# Nanobody mutations at a helical surface of YusO

The site on YusO, a putative bacterial helix-turn-helix transcriptional regulator, posed a problem of mixed chemistry. Its helices set valine, leucine and proline among polar and charged side chains, so a nanobody had to cover hydrophobic surface without stranding groups that would otherwise bond to water. All structures and binding effects described here were computed, and none was measured.

Target sequence: MDILDGFYCFRIGAVTRRLWRYVNSEYAKYGITVGQTFILFDLLNHDGSPVKDVAERVQVDSPAVTGFVDRLVREGLVERVMDQDDRRVMKLHLTPKGRDLAVTLLPVAQTLNKKIEELVGKKEITKLLEILDIIEEAV

Starting nanobody, numbered sequentially rather than by an antibody scheme: QVQLQESGGGLVQPGGSLRLSCAASGDISSILVMGWYRQSPGKQRELVATITNGGIAAHVYSVKGRFTISRENAKNAWYLQMNSLKPEDTGVYYCHAWDSRSNQSWGQGTQVTVSS

Folding the sequences together gives this model.
């Protein structure tokens, strides 16, 4: 009996890491990782948002968000722009290349999501999401 | 299988508007993402806009703010409203669908010409 298998936080984290690995393998031909797509998808709806607001919506820990943004900027997919009215505010914008990639990735993400639903069953996924909501609200 | 049929193309002056329609038939319950692509003269087919089954729409940079993809679930149709048209928007526009098994379906294409 493995002691870690009795810890729910370990089990959820382990599944998440395996799921990210699977999704990353599907995104490899686009040159992007799942974590980077969270920023891209957020900016499709919230282009020009302050860095703080993007980080808050994406809900990934602070060092990971910084790393994703730095890589996206280096790859020409996102740019940091200082607010001309308040120089203490940095905003994130999709570049044309970044926007077009994000739009291309939306159908890929939906297809991957559907594959998981078909593996598990729609009823079971609905129940899982309810359980995740309960945990999220309590912590 | 999903069959797609476009309509609404035509000749229009710069600054004008057109509305493209795509009607879907066949195994339409499997469609997850709908979209529009275009092929300009001498270029490869390129993505224009997508909309998910849940209504999340996205547009590529070159058409953002001018084009709007929308859907009408009751009619199994989606649309591309094209405003402020430019000569560079000239091309053949194809409606497109991704199904739950990653199969893609394409329409036959409808010509859009923007010229004075």
């Amino acid at each position: 009996m493995d002691i870690l298998d009795g810890f729910y936080c370990f089990r959820i984290g382990a599944v998440t890491r395996r799921l990210w690995r699977y999704v990353n393998s599907e995104y490899a031909k686009y040159g992007i990782t799942v974590g980077q797509t969270f920023i891209l998808f957020d900016l499709l709806n919230h282009d020009g948002s302050p860095v703080k607001d993007v980080a808050e919506r994406v809900q990934v820990d602070s060092p990971a968000v910084t790393g994703f943004v730095d890589r996206l900027v280096r790859e020409g997919l996102v740019e940091r722009v200082m607010d001309q009215d308040d120089r203490r505010v940095m905003k994130l914008h999709l570049t044309p290349k970044g926007r077009d990639l994000a739009v291309t990735l939306l159908p890929v993400a939906q297809t991957l999501n559907k594959k998981i639903e078909e593996l598990v069953g729609k009823k079971e996924i609905t129940k899982l999401l309810e359980i995740l909501d309960i945990i999220e609200e309590a912590v | 299988q999903v069959q797609l049929q476009e309509s609404g193309g035509g000749l229009v002056q710069p600054g004008g508007s057109l509305r493209l329609s795509c009607a879907a038939s066949g195994d339409i319950s499997s469609i997850l993402v709908m979209g529009w692509y275009r092929q300009s003269p001498g270029k490869q087919r390129e993505l224009v806009a997508t909309i998910t089954n849940g209504g999340i729409a996205a547009h590529v940079y070159s058409v953002k703010g001018r084009f709007t993809i929308s859907r009408e679930n009751a009619k199994n149709a989606w649309y591309l409203q094209m405003n402020s048209l430019k000569p560079e928007d000239t091309g053949v526009y194809y409606c497109h669908a991704w199904d739950s098994r990653s199969n893609q379906s394409w329409g036959q294409g409808t010509q859009v010409t923007v010229s004075s």

At one end of the starting interface, binder His59, Val60, Tyr61 and Lys64 met the target patch of Pro96, Arg99 and Asp100. In the middle, binder Leu47, Ala58 and Val60 covered target Val103, binder Val33 and Trp98 lay against target Pro107, and binder Val33 and Thr52 met target Gln110. At the far end, binder Leu32 and Ser100 rested on target Lys114. This design was the first lead, and all mutations were in the nanobody.

## T50W+T52I

T50W+T52I was predicted to bind far worse than the start. In CDR2, Thr50 had grazed target Val103 and Leu106, while Thr52 lay against target Gln110. The mutant could not be placed reliably, perhaps because the indole needed too much room.

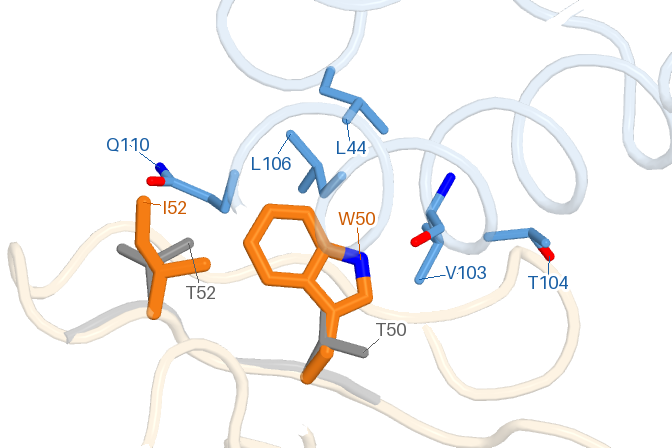
T50W+T52I overlaid on the earlier pose, with old side chains gray, new ones orange and target residues, including Val103, Leu106 and Gln110, blue. In every panel, a dashed line is a polar contact in that particular model; the description keeps to bonds found in a majority of the models.

## T52S+D99Q

For T52S+D99Q, predicted binding was far worse. Serine removed a methyl group beside target Gln110, and glutamine neutralized a CDR3 residue that had only brushed target Thr111. With no dependable complex, their effects could not be separated.

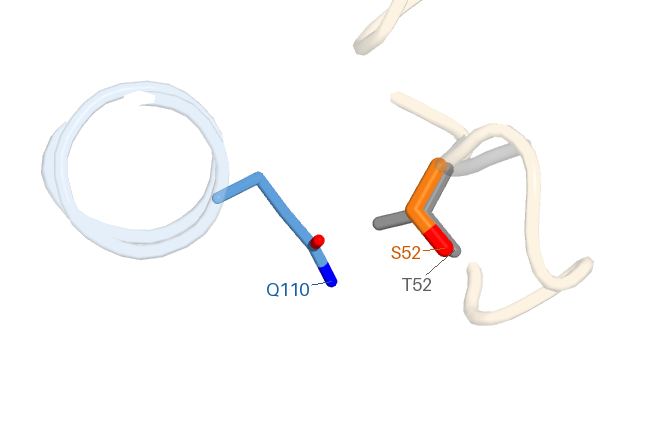
T52S overlaid on the earlier pose beside target Gln110.

## A58K+S102K

The A58K+S102K mutant was predicted to bind much worse, and its position was uncertain. A long, charged lysine may have fitted poorly where Ala58 had met hydrophobic target Val103, although the lysine near target Thr111 could also have contributed.

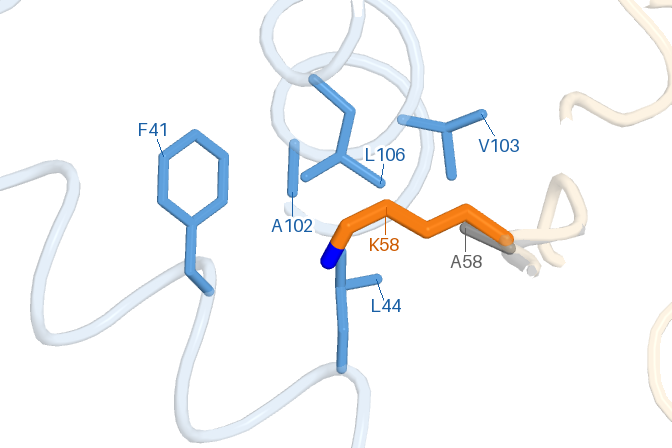
A58K overlaid on the earlier pose near target Leu44, Val103 and Leu106.

## H59Y+S102Q

H59Y+S102Q was also predicted to bind far worse. Binder His59 had made a backbone hydrogen bond with target Arg99, and binder Ser102 had scarcely reached target Thr111. Those contacts did not explain why no credible arrangement emerged.

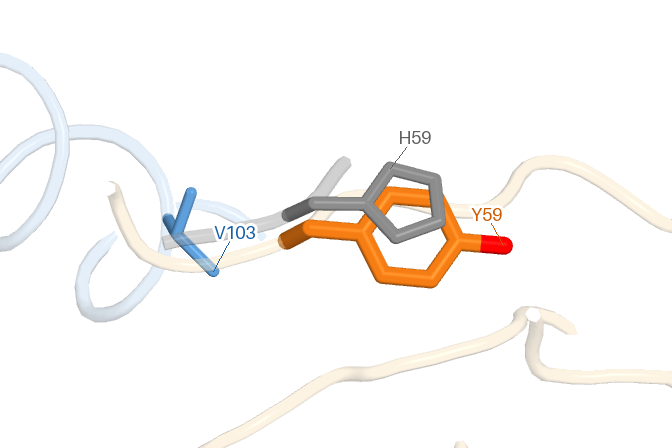
H59Y with target Val103.

## V33I+S102N

Predicted binding was much worse with V33I+S102N, so the start remained the current lead. Val33 in CDR1 had sat against target Pro107 and Gln110, where even one extra carbon might have disturbed the fit. The modelled complex was too uncertain to confirm this.

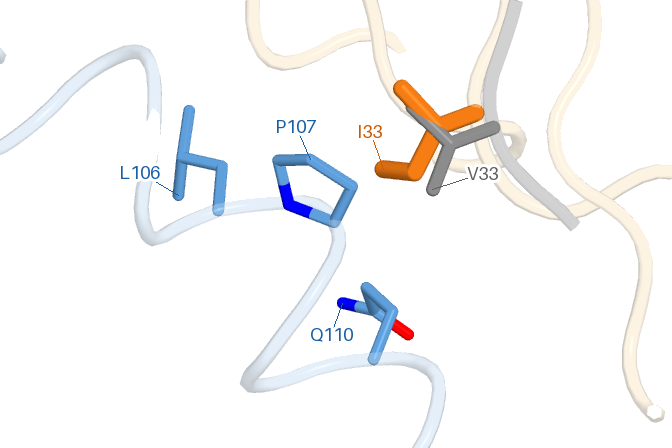
V33I near target Leu106, Pro107 and Gln110.

## L32N+S102G

L32N+S102G was predicted to bind better and became the current lead. In CDR1, Leu32 had simply leaned on target Lys114. Asn32 kept that contact and hydrogen-bonded to both the backbone and side chain of target Gln110, which a hydrocarbon side chain cannot do.

Binder Gly102, like the serine before it, hardly touched target Thr111, but binder Ser100 gained a hydrogen bond to target Glu118. The amide probably suited its polar surroundings, and glycine may have let CDR3 adjust, though neither mutation was tested alone.

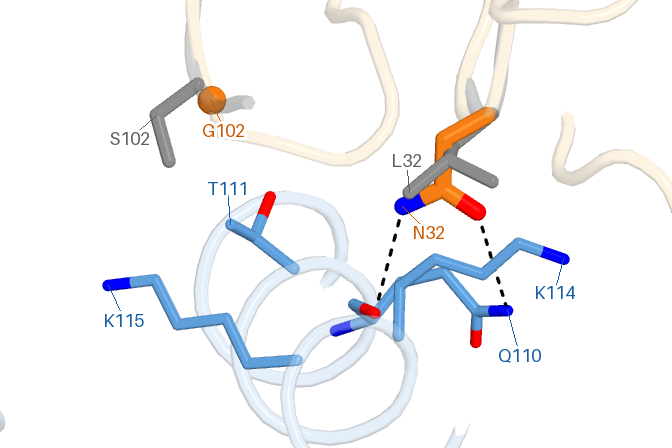
L32N+S102G with target Gln110, Thr111, Lys114 and Lys115.

## A58S+G102E

Against the new lead, A58S+G102E was predicted to bind far worse. It put a hydroxyl where Ala58 had met target Val103 and replaced the flexible glycine near target Thr111 with an acid. Either could have been costly, and no trustworthy pose was found.

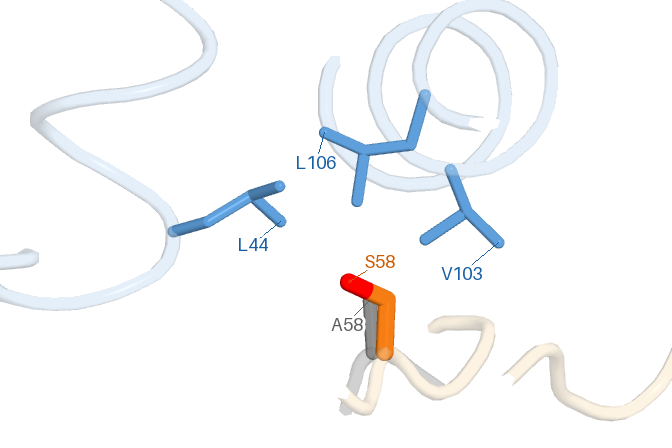
A58S near target Leu44, Val103 and Leu106.

## N32A+S100N

The mutant N32A+S100N was predicted to bind much worse. Both new residues still touched target Lys114, but Ala32 lacked the hydrogen bonds to target Gln110, and Asn100 lost serine's bond to target Glu118. This suggested that polar bonding mattered here beyond simple contact.

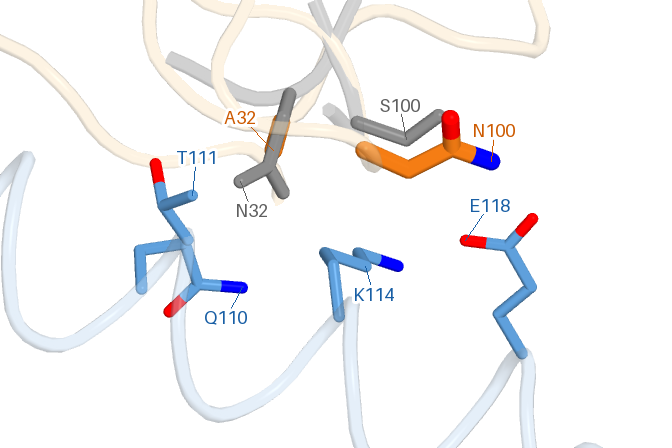
N32A+S100N with target Gln110, Thr111, Lys114 and Glu118.

## A58Y+D99Y

With A58Y+D99Y, binding was predicted to be far worse. Large rings replaced the methyl against target Val103 and the carboxylate skimming target Thr111. Crowding at binder position 58 was plausible, but the mutant had no well-defined placement to inspect.

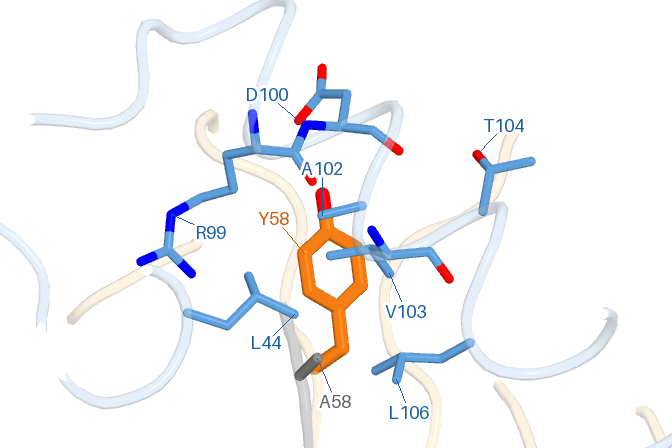
A58Y overlaid on the earlier pose near target Leu44, Arg99, Val103 and Leu106.

## N32H+D99E

N32H+D99E was predicted to bind better, and both mutations were carried forward. His32 gave up asparagine's hydrogen bonds to target Gln110, instead lying across target Gln110, Thr111 and Lys114 and hydrogen-bonding to that threonine. A polar ring may have helped by combining broader coverage with a bonding group.

Binder Glu99 made no persistent target contact. Nearby, binder Arg101 gained a backbone hydrogen bond with target Glu118, while binder Ser100 eased off target Lys114. Any contribution from D99E was therefore probably indirect.

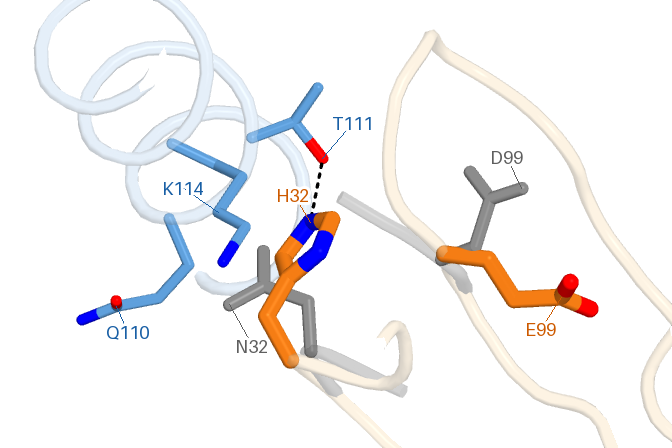
N32H+D99E with target Gln110, Thr111 and Lys114.

## H32Y+W98F

Predicted binding was better again with H32Y+W98F, which became the current lead. Tyr32 preserved histidine's contacts, including the hydrogen bond to target Thr111, and Phe98 in CDR3 covered target Pro107 as tryptophan had.

The differences lay elsewhere: binder Thr50 settled against target Leu106, and binder Ser100 lost its bond to target Glu118. The resized rings may have seated the nanobody more closely on the hydrophobic patch, but neither could be credited alone.

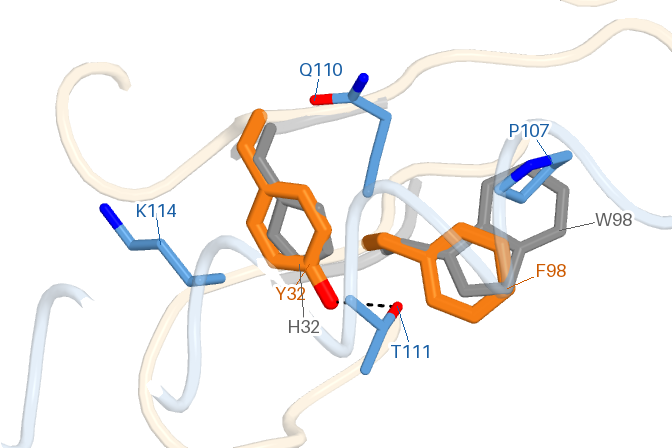
H32Y+W98F with target Pro107, Gln110, Thr111 and Lys114.

## T50S+F98S

T50S+F98S was predicted to bind far worse than this lead. Thr50 had contacted target Leu106 and Pro107, and Phe98 had covered the same proline. The serines stripped away nonpolar surface, a likely reason that no convincing complex formed.

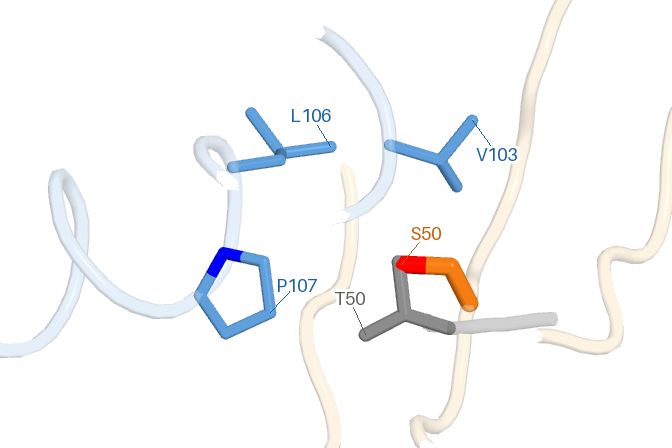
T50S near target Val103, Leu106 and Pro107.

## V33I+G102L

The prediction for V33I+G102L was much worse binding, with the pose unresolved. Isoleucine again enlarged the side chain against target Pro107 and Gln110. Binder Gly102 had lacked a lasting contact, so leucine there may have acted through loop shape.

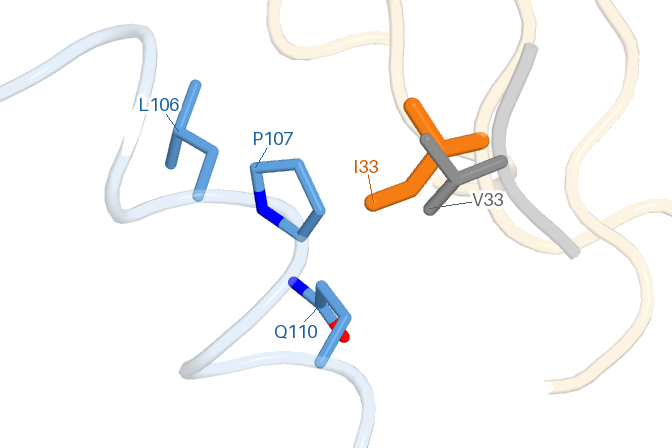
V33I beside target Leu106, Pro107 and Gln110.

## T50W+A58V

T50W+A58V was predicted to bind far worse. Both mutations added bulk where small residues had met target Val103, Leu106 and Pro107. No reliable placement emerged, consistent with limited room even for hydrophobic groups.

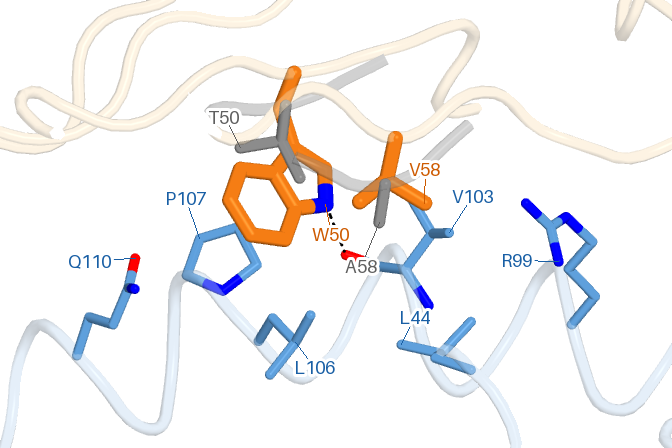
T50W+A58V near target Leu44, Val103, Leu106 and Pro107.

## Y32L+F98L

Y32L+F98L gave much worse predicted binding. Leu32 still touched target Gln110 and Lys114 but lost both contact and hydrogen bond with target Thr111, while Leu98 stayed on target Pro107. Binder Thr50 also withdrew from target Leu106 and Pro107, and binder Arg101 lost its bond to target Glu118. One or both rings apparently supported the wider interface.

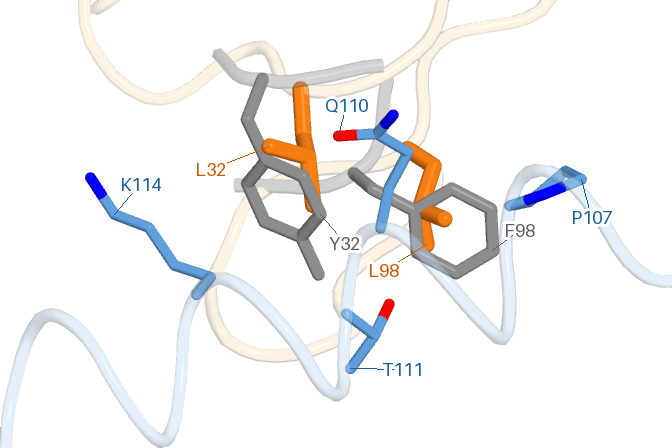
Y32L+F98L with target Pro107, Gln110, Thr111 and Lys114.

## S100Y+R101N

The S100Y+R101N mutant was predicted to bind far worse. Tyr100 lay against target Lys114 and hydrogen-bonded to it, where serine had made only glancing contact. However, Asn101 lost the backbone bond with target Glu118, and binder Thr50 left target Leu106. The local gain seemingly could not offset these losses.

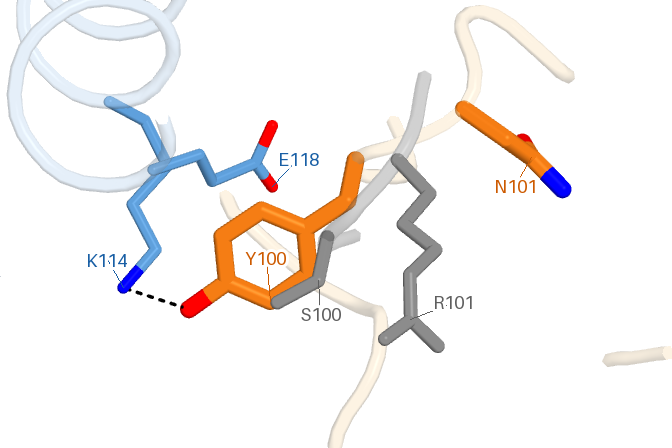
S100Y+R101N with target Lys114 and Glu118.

## Y32D+V33I

Y32D+V33I was predicted to bind much worse, leaving the current lead unchanged. Asp32 formed a salt bridge with target Lys114 and a hydrogen bond to target Gln110, but no longer reached target Thr111. Ile33 kept target Gln110 and lost target Pro107.

Although binder Ala58 picked up target Leu44, binder Thr50 came off target Leu106 and Pro107, and binder Thr52 came off target Gln110. The charge pair apparently did not compensate for poorer central packing.

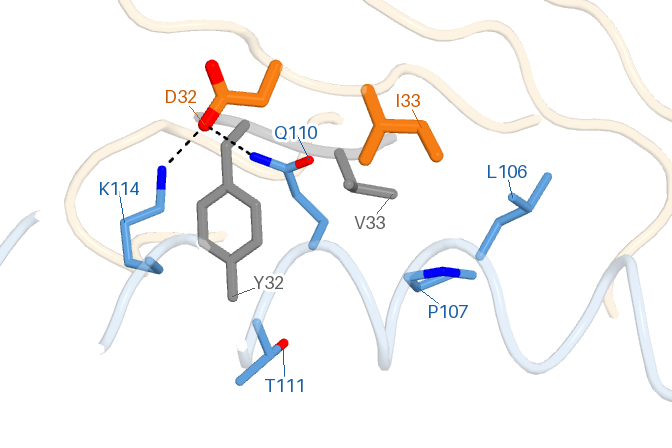
Y32D+V33I with target Leu106, Pro107, Gln110, Thr111 and Lys114.

## L32Y+W98F+D99E+S102G

The best design overall came from the H32Y+W98F step and retained D99E and S102G. It was predicted to bind far better than the start, with a confidently modelled interface.

Final sequence: QVQLQESGGGLVQPGGSLRLSCAASGDISSIYVMGWYRQSPGKQRELVATITNGGIAAHVYSVKGRFTISRENAKNAWYLQMNSLKPEDTGVYYCHAFESRGNQSWGQGTQVTVSS

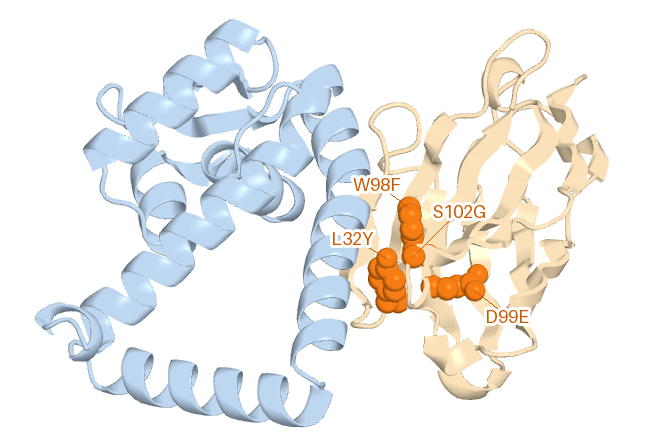
The whole final complex, with the target pale blue, the binder pale orange and side chains differing from the start as orange spheres.

## What the predictions favored

The predictions favored a neutral, hydrogen-bonding side chain at binder position 32, especially a ring spanning target Gln110, Thr111 and Lys114. They also favored an aromatic residue at binder position 98 over target Pro107, and compact binder Val33, Thr50, Thr52 and Ala58 along the target helix from Val103 to Gln110. In CDR3, the preferred combination was Glu99, Ser100, Arg101 and Gly102, with a backbone hydrogen bond to target Glu118. Framework residues Leu47, Val60, Tyr61 and Lys64 also carried the interface but were never varied.

The predictions disfavored mutants that enlarged binder positions 33, 50 or 58, removed the rings at 32 and 98, or gained a contact with target Lys114 while losing central packing. Because mutations always came in pairs, these preferences remained inferences about individual residues.